The target is a bacterial YCII-related domain-containing protein.

Target sequence: MAKAIKVSDLYSQPPGEFYLLYNLTMIIVLDRKITPEEFENAKEVYPDYIKTVVDTEKSVMAVGGEFHIDCEEALISQGSKLENLYGGGYRVSTKEVEYIAMSNFKPVLNKITYEVMDHEIRKKIYSLTKEYLEI

Starting minibinder sequence: EREREEDERDEREIEEALEKLSAKSPELKELKKVVGEDPELTQKLLGKVKRPLEELVGDRDNPAVMKVIEKFLKKLLGLD

Predicted starting complex, target first:
Amino acid sequence: MAKAIKVSDLYSQPPGEFYLLYNLTMIIVLDRKITPEEFENAKEVYPDYIKTVVDTEKSVMAVGGEFHIDCEEALISQGSKLENLYGGGYRVSTKEVEYIAMSNFKPVLNKITYEVMDHEIRKKIYSLTKEYLEI
Amino acid sequence: EREREEDERDEREIEEALEKLSAKSPELKELKKVVGEDPELTQKLLGKVKRPLEELVGDRDNPAVMKVIEKFLKKLLGLD
Repeated sequence: MAKAIKVSDLYSQPPGEFYLLYNLTMIIVLDRKITPEEFENAKEVYPDYIKTVVDTEKSVMAVGGEFHIDCEEALISQGSKLENLYGGGYRVSTKEVEYIAMSNFKPVLNKITYEVMDHEIRKKIYSLTKEYLEI
Repeated sequence: EREREEDERDEREIEEALEKLSAKSPELKELKKVVGEDPELTQKLLGKVKRPLEELVGDRDNPAVMKVIEKFLKKLLGLD
């Protein structure tokens, strides 16, 4: 079941000194194709770009918002494990899948590139992003 | 994929922004001093800088731009 999660519900206090959209932004966790209404909400911060984080084990994804870390935290709040999470994006105008995110840099897990390089993981990100976000 | 000339322009903008952030961020300054000495503090400080760094990127999450930041962090952390 898709679920909308307020970014402000992920944290006990705002992360960092300033976060303009903290109280306004929703993250959508998808286990099926996004609806047109949800799609417009996911484009609220960036009109041509949707930030995504995929859970490759559960085959769910969090989309939208200003920061990949918020998508990542949304999935963790729903039971995902950090080791299965990969960030990327969807470029709305070109329908292209992107495989990079600031949240991918996780030295504690020996993941030291922002771009996902593993071919099998890229294939899974591609398929989930196309299945869930292309309308 | 973004065009080569657009990537080069974005790379320069990010490099300039990183220079400004490094001059003003106490977390980045401290990170440079403690890396190699205190792994736990290094990871804590790295966590605190992720959001300011992503704010610089905005919706420019393409390989060319992200490699600039990645190279910066790897150099800072001694992972290059």

Every structure and every effect on binding described here comes from computation, not experiment.

In silico, p.Leu53Gln/p.Gly58Met/p.Ile69Phe should sharply lower affinity. In the starting binder, Leu53 and Ile69, from helices 3 and 4, both rest against target Met102, while the backbone of loop residue Gly58 hydrogen-bonds to target Lys51. The variant cannot be placed reliably on the target, so the responsible substitution is unknown.

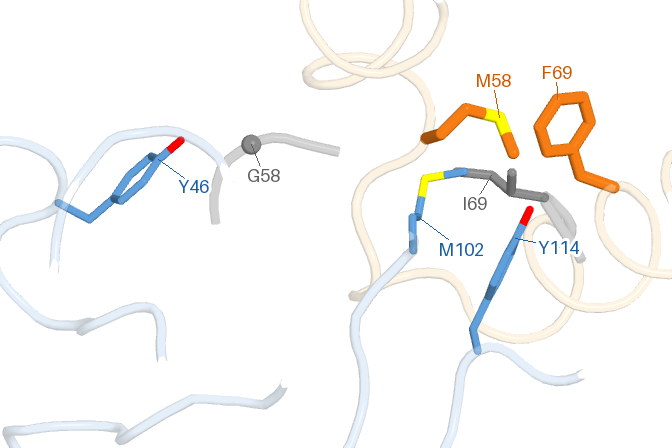
Binder p.Gly58Met/p.Ile69Phe near target Tyr46, Met102 and Tyr114, with old side chains gray, new ones orange and target residues blue. Here and below, any dashes link polar atoms that lie close in one sampled model; the text goes by what most predictions agree on, which may be fewer bonds.

If p.Glu55Lys/p.Asp61Ser is tested, it is expected to come out ahead of the starting design. Binder Glu55, in helix 3, sits near the like-charged target Glu66; lysine turns that repulsion into a salt bridge and also touches target Phe67. In the loop, Ser61 trades aspartate's contact with target Tyr49 for hydrogen bonds to target Arg91 and Glu98. Either substitution could explain the gain, and both carry forward in the running best.

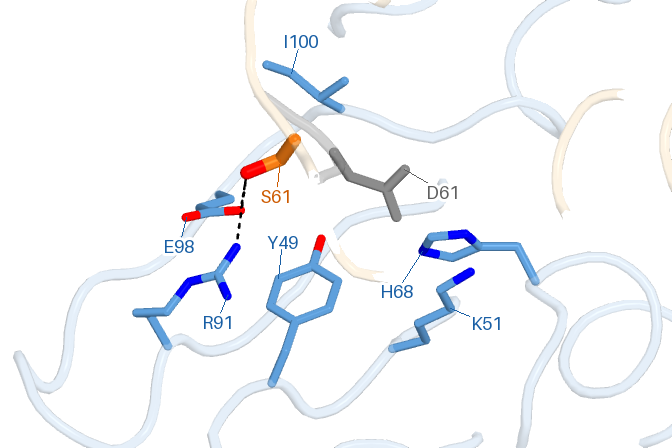
Binder p.Asp61Ser among target Tyr49, Arg91 and Glu98.

Here p.Arg51Phe/p.Leu53Ala lowers predicted binding. Binder Arg51, in helix 3, forms a salt bridge with target Asp70 and a hydrogen bond to target Tyr11. Phenylalanine lies against target Pro15, Phe67 and Ile69 but cannot replace those polar bonds. Binder Ala53, meanwhile, is too short to do more than graze target Met102. Both losses plausibly matter.

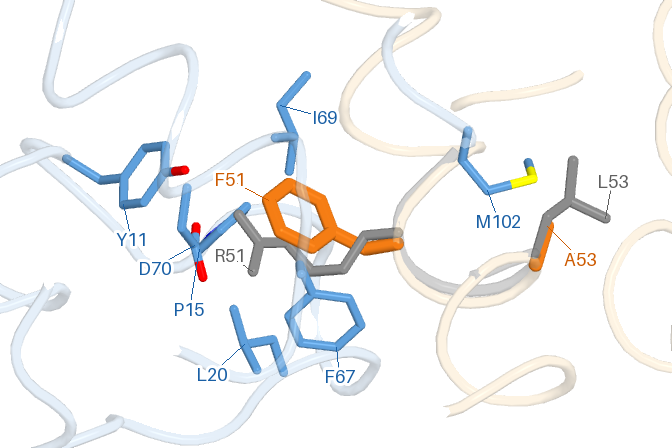
Binder p.Arg51Phe/p.Leu53Ala with target Tyr11, Phe67, Asp70 and Met102.

The p.Ser61Gln/p.Glu70Arg variant is modelled as about as good a binder as the running best. Binder Gln61 leaves target Arg91 and Glu98 for target Tyr49 and the backbone of Ile100. In helix 4, Arg70 stays against target Thr113 and Tyr114 and adds a hydrogen bond to the backbone of Ile112. These exchanges seem to balance, and neither substitution is kept.

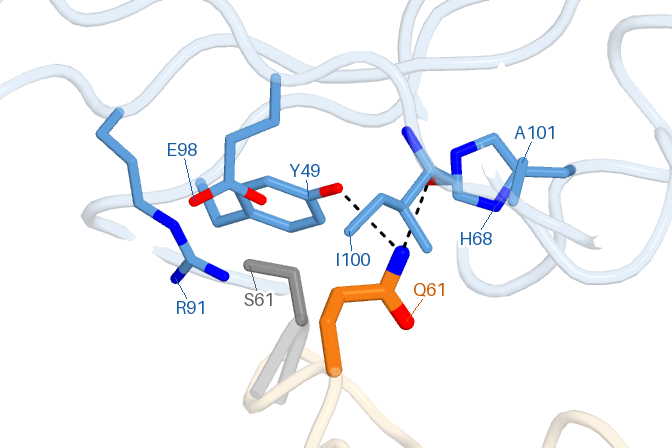
Binder p.Ser61Gln near target Tyr49, Arg91, Glu98 and Ile100.

Predicted affinity for p.Pro39Gly/p.Glu70Lys goes down. Binder Lys70 still touches target Tyr114 but loses the hydrogen bond to its backbone and the contact with Thr113. Since the arginine variant holds level, positive charge alone is an unlikely cause. Binder Pro39 only brushes target Val108, though a flexible glycine there might loosen helix 3.

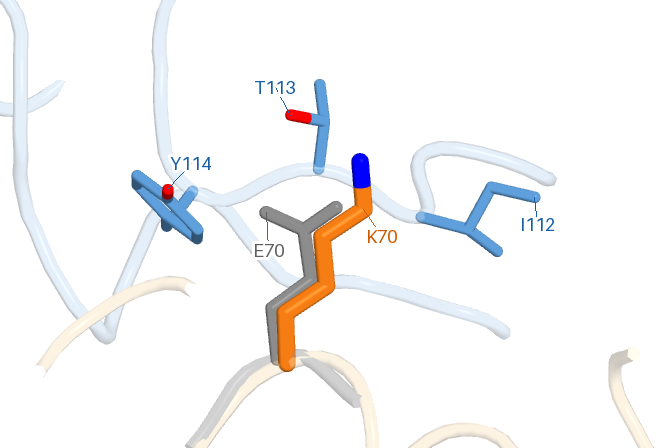
Binder p.Glu70Lys beside target Ile112, Thr113 and Tyr114.

In silico, p.Pro63Met/p.Lys67Tyr should leave affinity essentially unchanged. Neither helix 4 position has a lasting target contact in the running best. Binder Met63 now reaches target Ile100, while Tyr67 finds no partner. The added hydrophobic contact brings no evident benefit, and the running best stands.

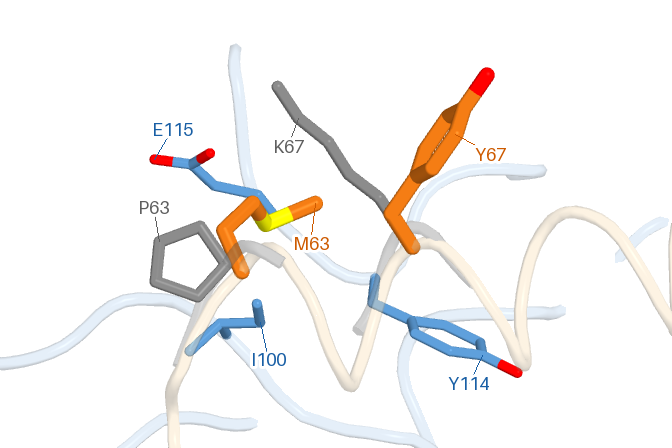
Binder p.Pro63Met/p.Lys67Tyr near target Ile100, Tyr114 and Glu115.

If tested, p.Lys55Ser/p.Lys74Tyr is predicted to come out level with the running best, which stays in place. Binder Ser55 gives up the salt bridge to target Glu66. In helix 4, Tyr74 preserves lysine's contacts with target Phe105 and Ile112 and hydrogen-bonds to the latter's backbone. Tyrosine may be compensating, or avoiding a negative charge at binder position 55 may matter more than forming the bridge.

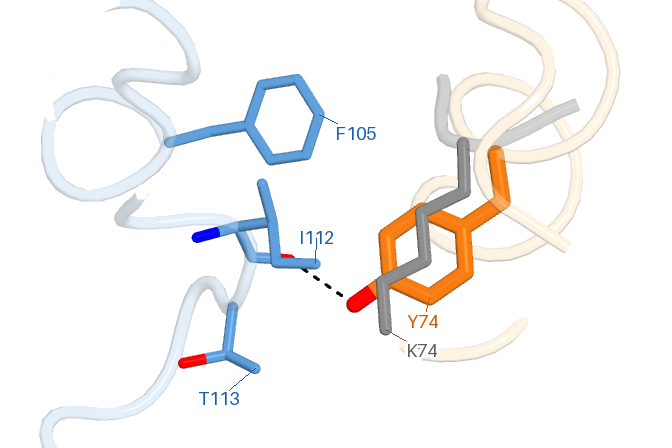
Binder p.Lys74Tyr with target Phe105, Ile112 and Thr113.

Here p.Glu54Arg/p.Leu73Val greatly weakens modelled binding. Binder Glu54, in helix 3, forms a salt bridge with target Lys51 and hydrogen-bonds to both the side chain and backbone of target His68. Binder Leu73, in helix 4, leans on target Phe105. No dependable bound arrangement emerges for the variant. Putting arginine beside the target's lysine is a likely culprit, although the shorter valine may contribute.

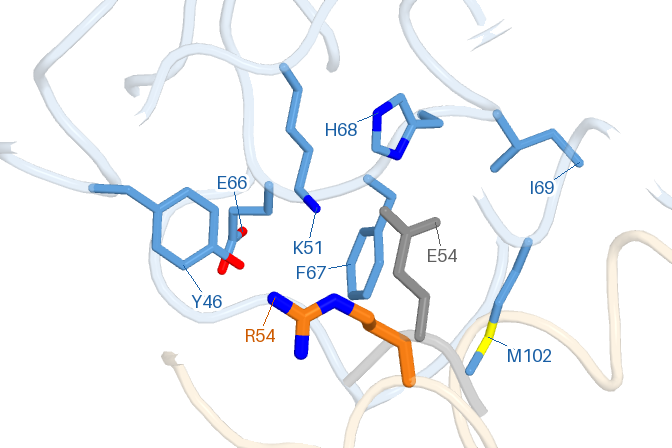
Binder p.Glu54Arg among target Lys51, Phe67, His68 and Met102.

The p.Asp59Glu/p.Leu73Trp variant is predicted to be a worse binder than the running best. In the loop, Glu59 retains aspartate's contacts with target Tyr46, Tyr49 and Arg91, adding a salt bridge to the arginine. Binder Trp73 stays on target Phe105 and hydrogen-bonds to Tyr114. These gains do not explain the decline, but binder Leu46 loses touch with Phe105, perhaps crowded by the tryptophan.

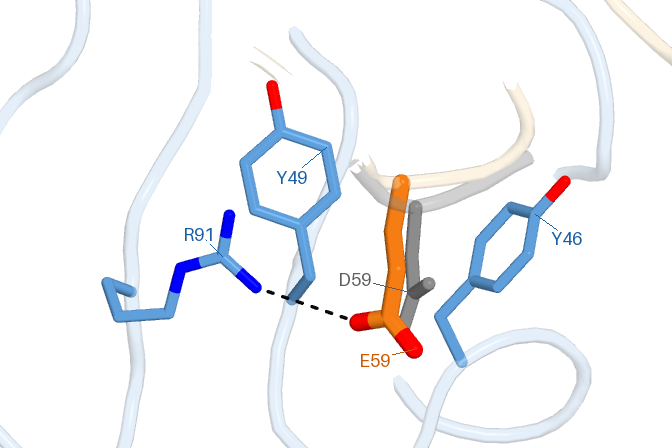
Binder p.Asp59Glu with target Tyr46, Tyr49 and Arg91.

Predicted affinity for p.Arg51Phe/p.Gly58Val/p.Lys67Arg falls steeply, and the model finds no convincing complex. The binder again loses the arginine that pairs with target Asp70. Branched valine may also distort the loop where binder Gly58 meets target Lys51, since glycine permits backbone angles that other residues resist. Binder Lys67 has no stable target contact to lose, making it a less likely cause.

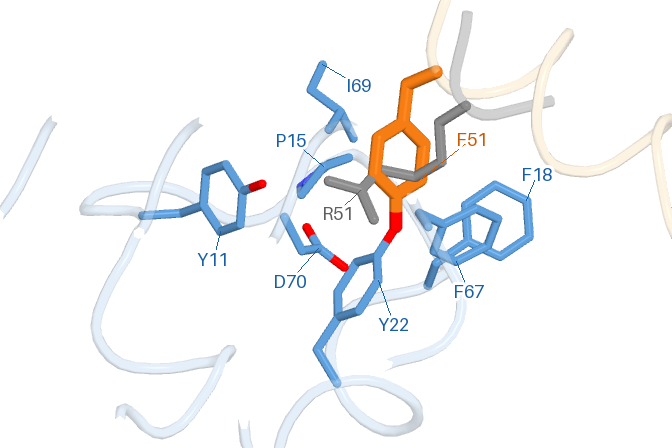
Binder p.Arg51Phe near target Tyr11, Pro15, Phe67 and Asp70.

In silico, p.Lys55His/p.Leu77Trp should lower affinity. Binder His55 touches target Phe18 and Phe67 but forms no salt bridge with Glu66. In helix 4, Trp77 contacts target Pro107 instead of Phe105. Because the Ser55 variant lacks that bridge too and holds level, the lost Phe105 contact is a reasonable suspect.

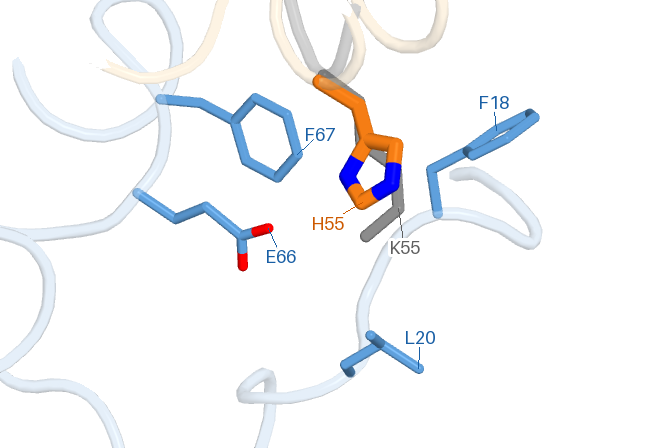
Binder p.Lys55His beside target Phe18, Glu66 and Phe67.

If p.Gly47Lys/p.Pro52Leu is tested, it is expected to come out ahead of the running best. Binder Gly47 makes only glancing contact with target Ile69, whereas lysine reaches target Glu73 to form a salt bridge. Binder position 52 has no persistent target contact before or after. Both positions lie in helix 3, so replacing glycine and proline with better helix formers may also help. Both substitutions join the running best.

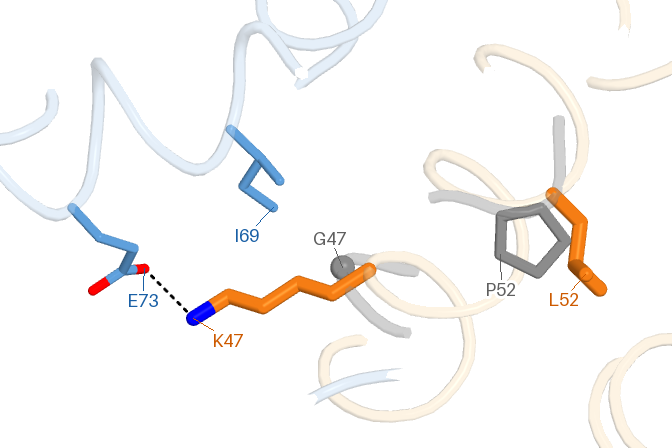
Binder p.Gly47Lys/p.Pro52Leu with target Ile69 and Glu73.

Here p.Arg51Leu/p.Gly58Asp reduces computed binding. Binder Leu51 nestles among target Pro15, Phe18, Tyr19, Phe67 and Ile69, but the bonds to Tyr11 and Asp70 disappear. Binder Asp58 hydrogen-bonds to target Tyr46 while losing glycine's backbone bond to target Lys51. As with phenylalanine, hydrophobic contact at binder position 51 seems a poor exchange for arginine, though the loop substitution may share the blame.

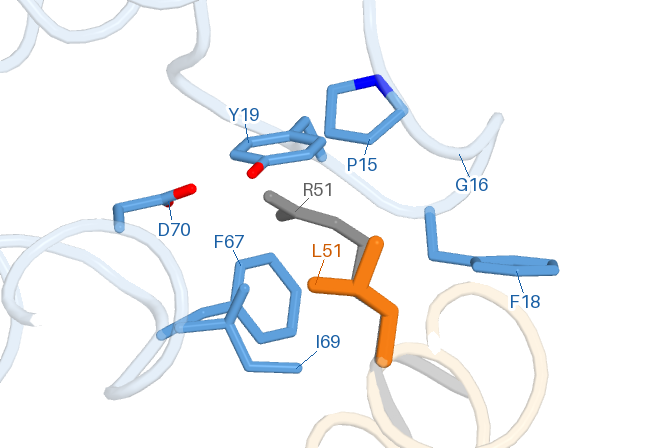
Binder p.Arg51Leu among target Pro15, Phe18, Tyr19, Phe67, Ile69 and Asp70.

The p.Glu54Thr/p.Lys74Ile variant is modelled as a weaker binder than the running best. Short and uncharged, binder Thr54 keeps only the contact with target Phe67, abandoning Lys51, His68 and Met102. Binder Ile74 holds on to target Phe105 but not Ile112. Losing the glutamate's polar network is probably the greater cost.

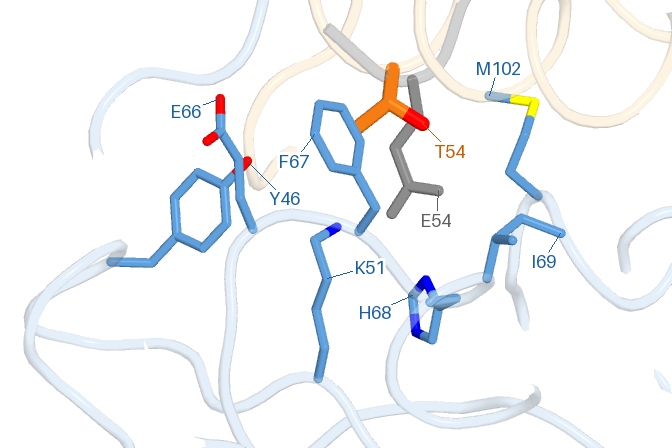
Binder p.Glu54Thr near target Lys51, Phe67, His68 and Met102.

Predicted affinity for p.Lys50Asn/p.Glu54Phe drops. In helix 3, binder position 50 switches its hydrogen bond from the backbone of target Phe105 to that of Met102. Binder Phe54 lies against target Tyr46, Lys51 and Phe67 without any of glutamate's polar bonds. The binder's loop also loses hydrogen bonds from Gly58 and Ser61, suggesting that the bulky ring disturbs its neighbors.

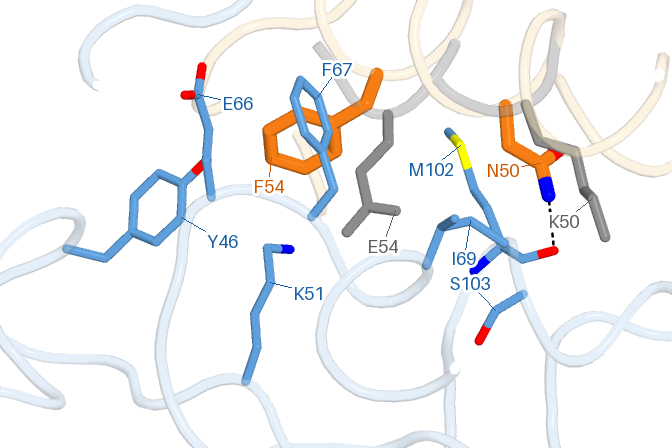
Binder p.Lys50Asn/p.Glu54Phe with target Tyr46, Lys51, Phe67 and Met102.

In silico, p.Gly58Leu/p.Asp59Val should weaken binding. Binder Val59 preserves the contacts with target Tyr46 and Tyr49 and the backbone hydrogen bond to Arg91. Binder Leu58, however, loses the backbone bond to target Lys51 and scarcely reaches it. This fits a loop that needs glycine, although valine's own effect cannot be separated.

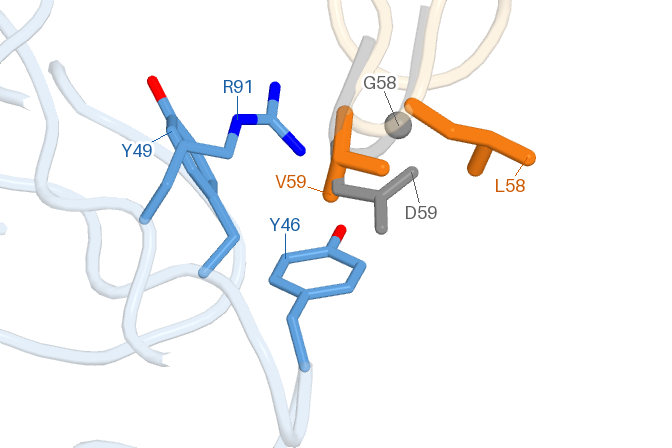
Binder p.Gly58Leu/p.Asp59Val near target Tyr46, Tyr49 and Arg91.

If tested, p.Lys24Asp/p.Leu41Lys/p.Leu77Met is predicted to come out ahead of the running best. Binder Met77 spans target Phe105 and Pro107, where leucine touches only the former and tryptophan only the latter, so a flexible hydrophobic chain seems to suit this spot. Binder Leu46 and Lys50 also settle against Phe105. Binder positions 24 and 41, in helices 1 and 3, have no regular target contact but could act indirectly. All three substitutions are kept.

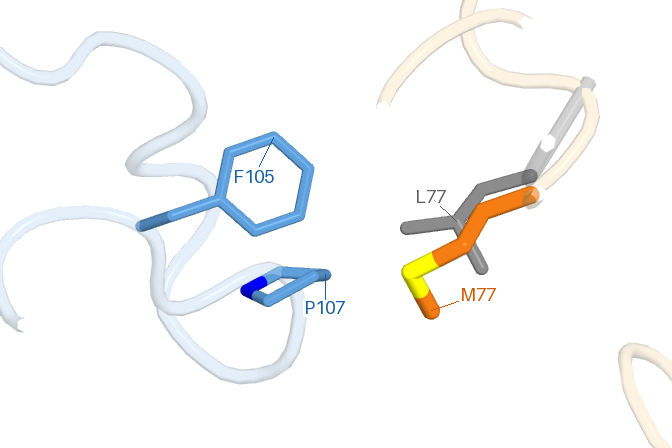
Binder p.Leu77Met against target Phe105 and Pro107.

This design is the overall best, with a confidently modelled interface and much stronger predicted binding than the start. It carries p.Lys24Asp/p.Leu41Lys/p.Gly47Lys/p.Pro52Leu/p.Glu55Lys/p.Asp61Ser/p.Leu77Met.

Final sequence: EREREEDERDEREIEEALEKLSADSPELKELKKVVGEDPEKTQKLLKKVKRLLEKLVGDRSNPAVMKVIEKFLKKLMGLD

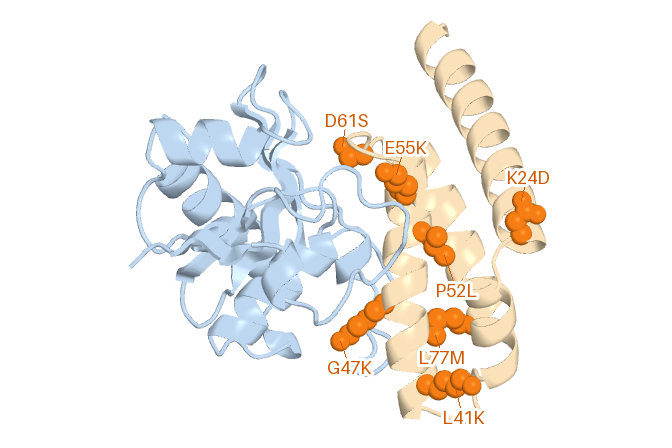
The whole final complex, with the target pale blue, the binder pale orange and side chains that differ from the start as orange spheres.

Because substitutions always come in groups, the preferences at single positions are inferences. In binder helix 3, the predictions favor matched charges: Glu54 for target Lys51 and His68, Arg51 for target Asp70 and Tyr11, and Lys47 for target Glu73. Binder position 55, facing target Glu66, suits lysine and can accommodate serine. In the loop, they favor Gly58 at target Lys51, Asp59 against target Tyr46 and Tyr49, and a neutral polar residue at position 61.

The rest of the favored interface is largely hydrophobic. Binder Leu53, Met66 and Ile69 cover target Met102, while binder Leu46, Leu73 and Met77 gather around target Phe105. At the edge, binder Lys50 bonds to the backbone of Phe105 and Glu70 to that of target Tyr114, and lysine or tyrosine at binder position 74 reaches target Ile112.

On the binder, the predictions argue against replacing Glu54 or Gly58, making position 51 hydrophobic, shrinking Leu53 or making it polar, placing an acid at position 55, and putting tryptophan at 73 or 77. Extra contacts do not reliably improve predicted binding, especially when they displace a well-matched polar bond.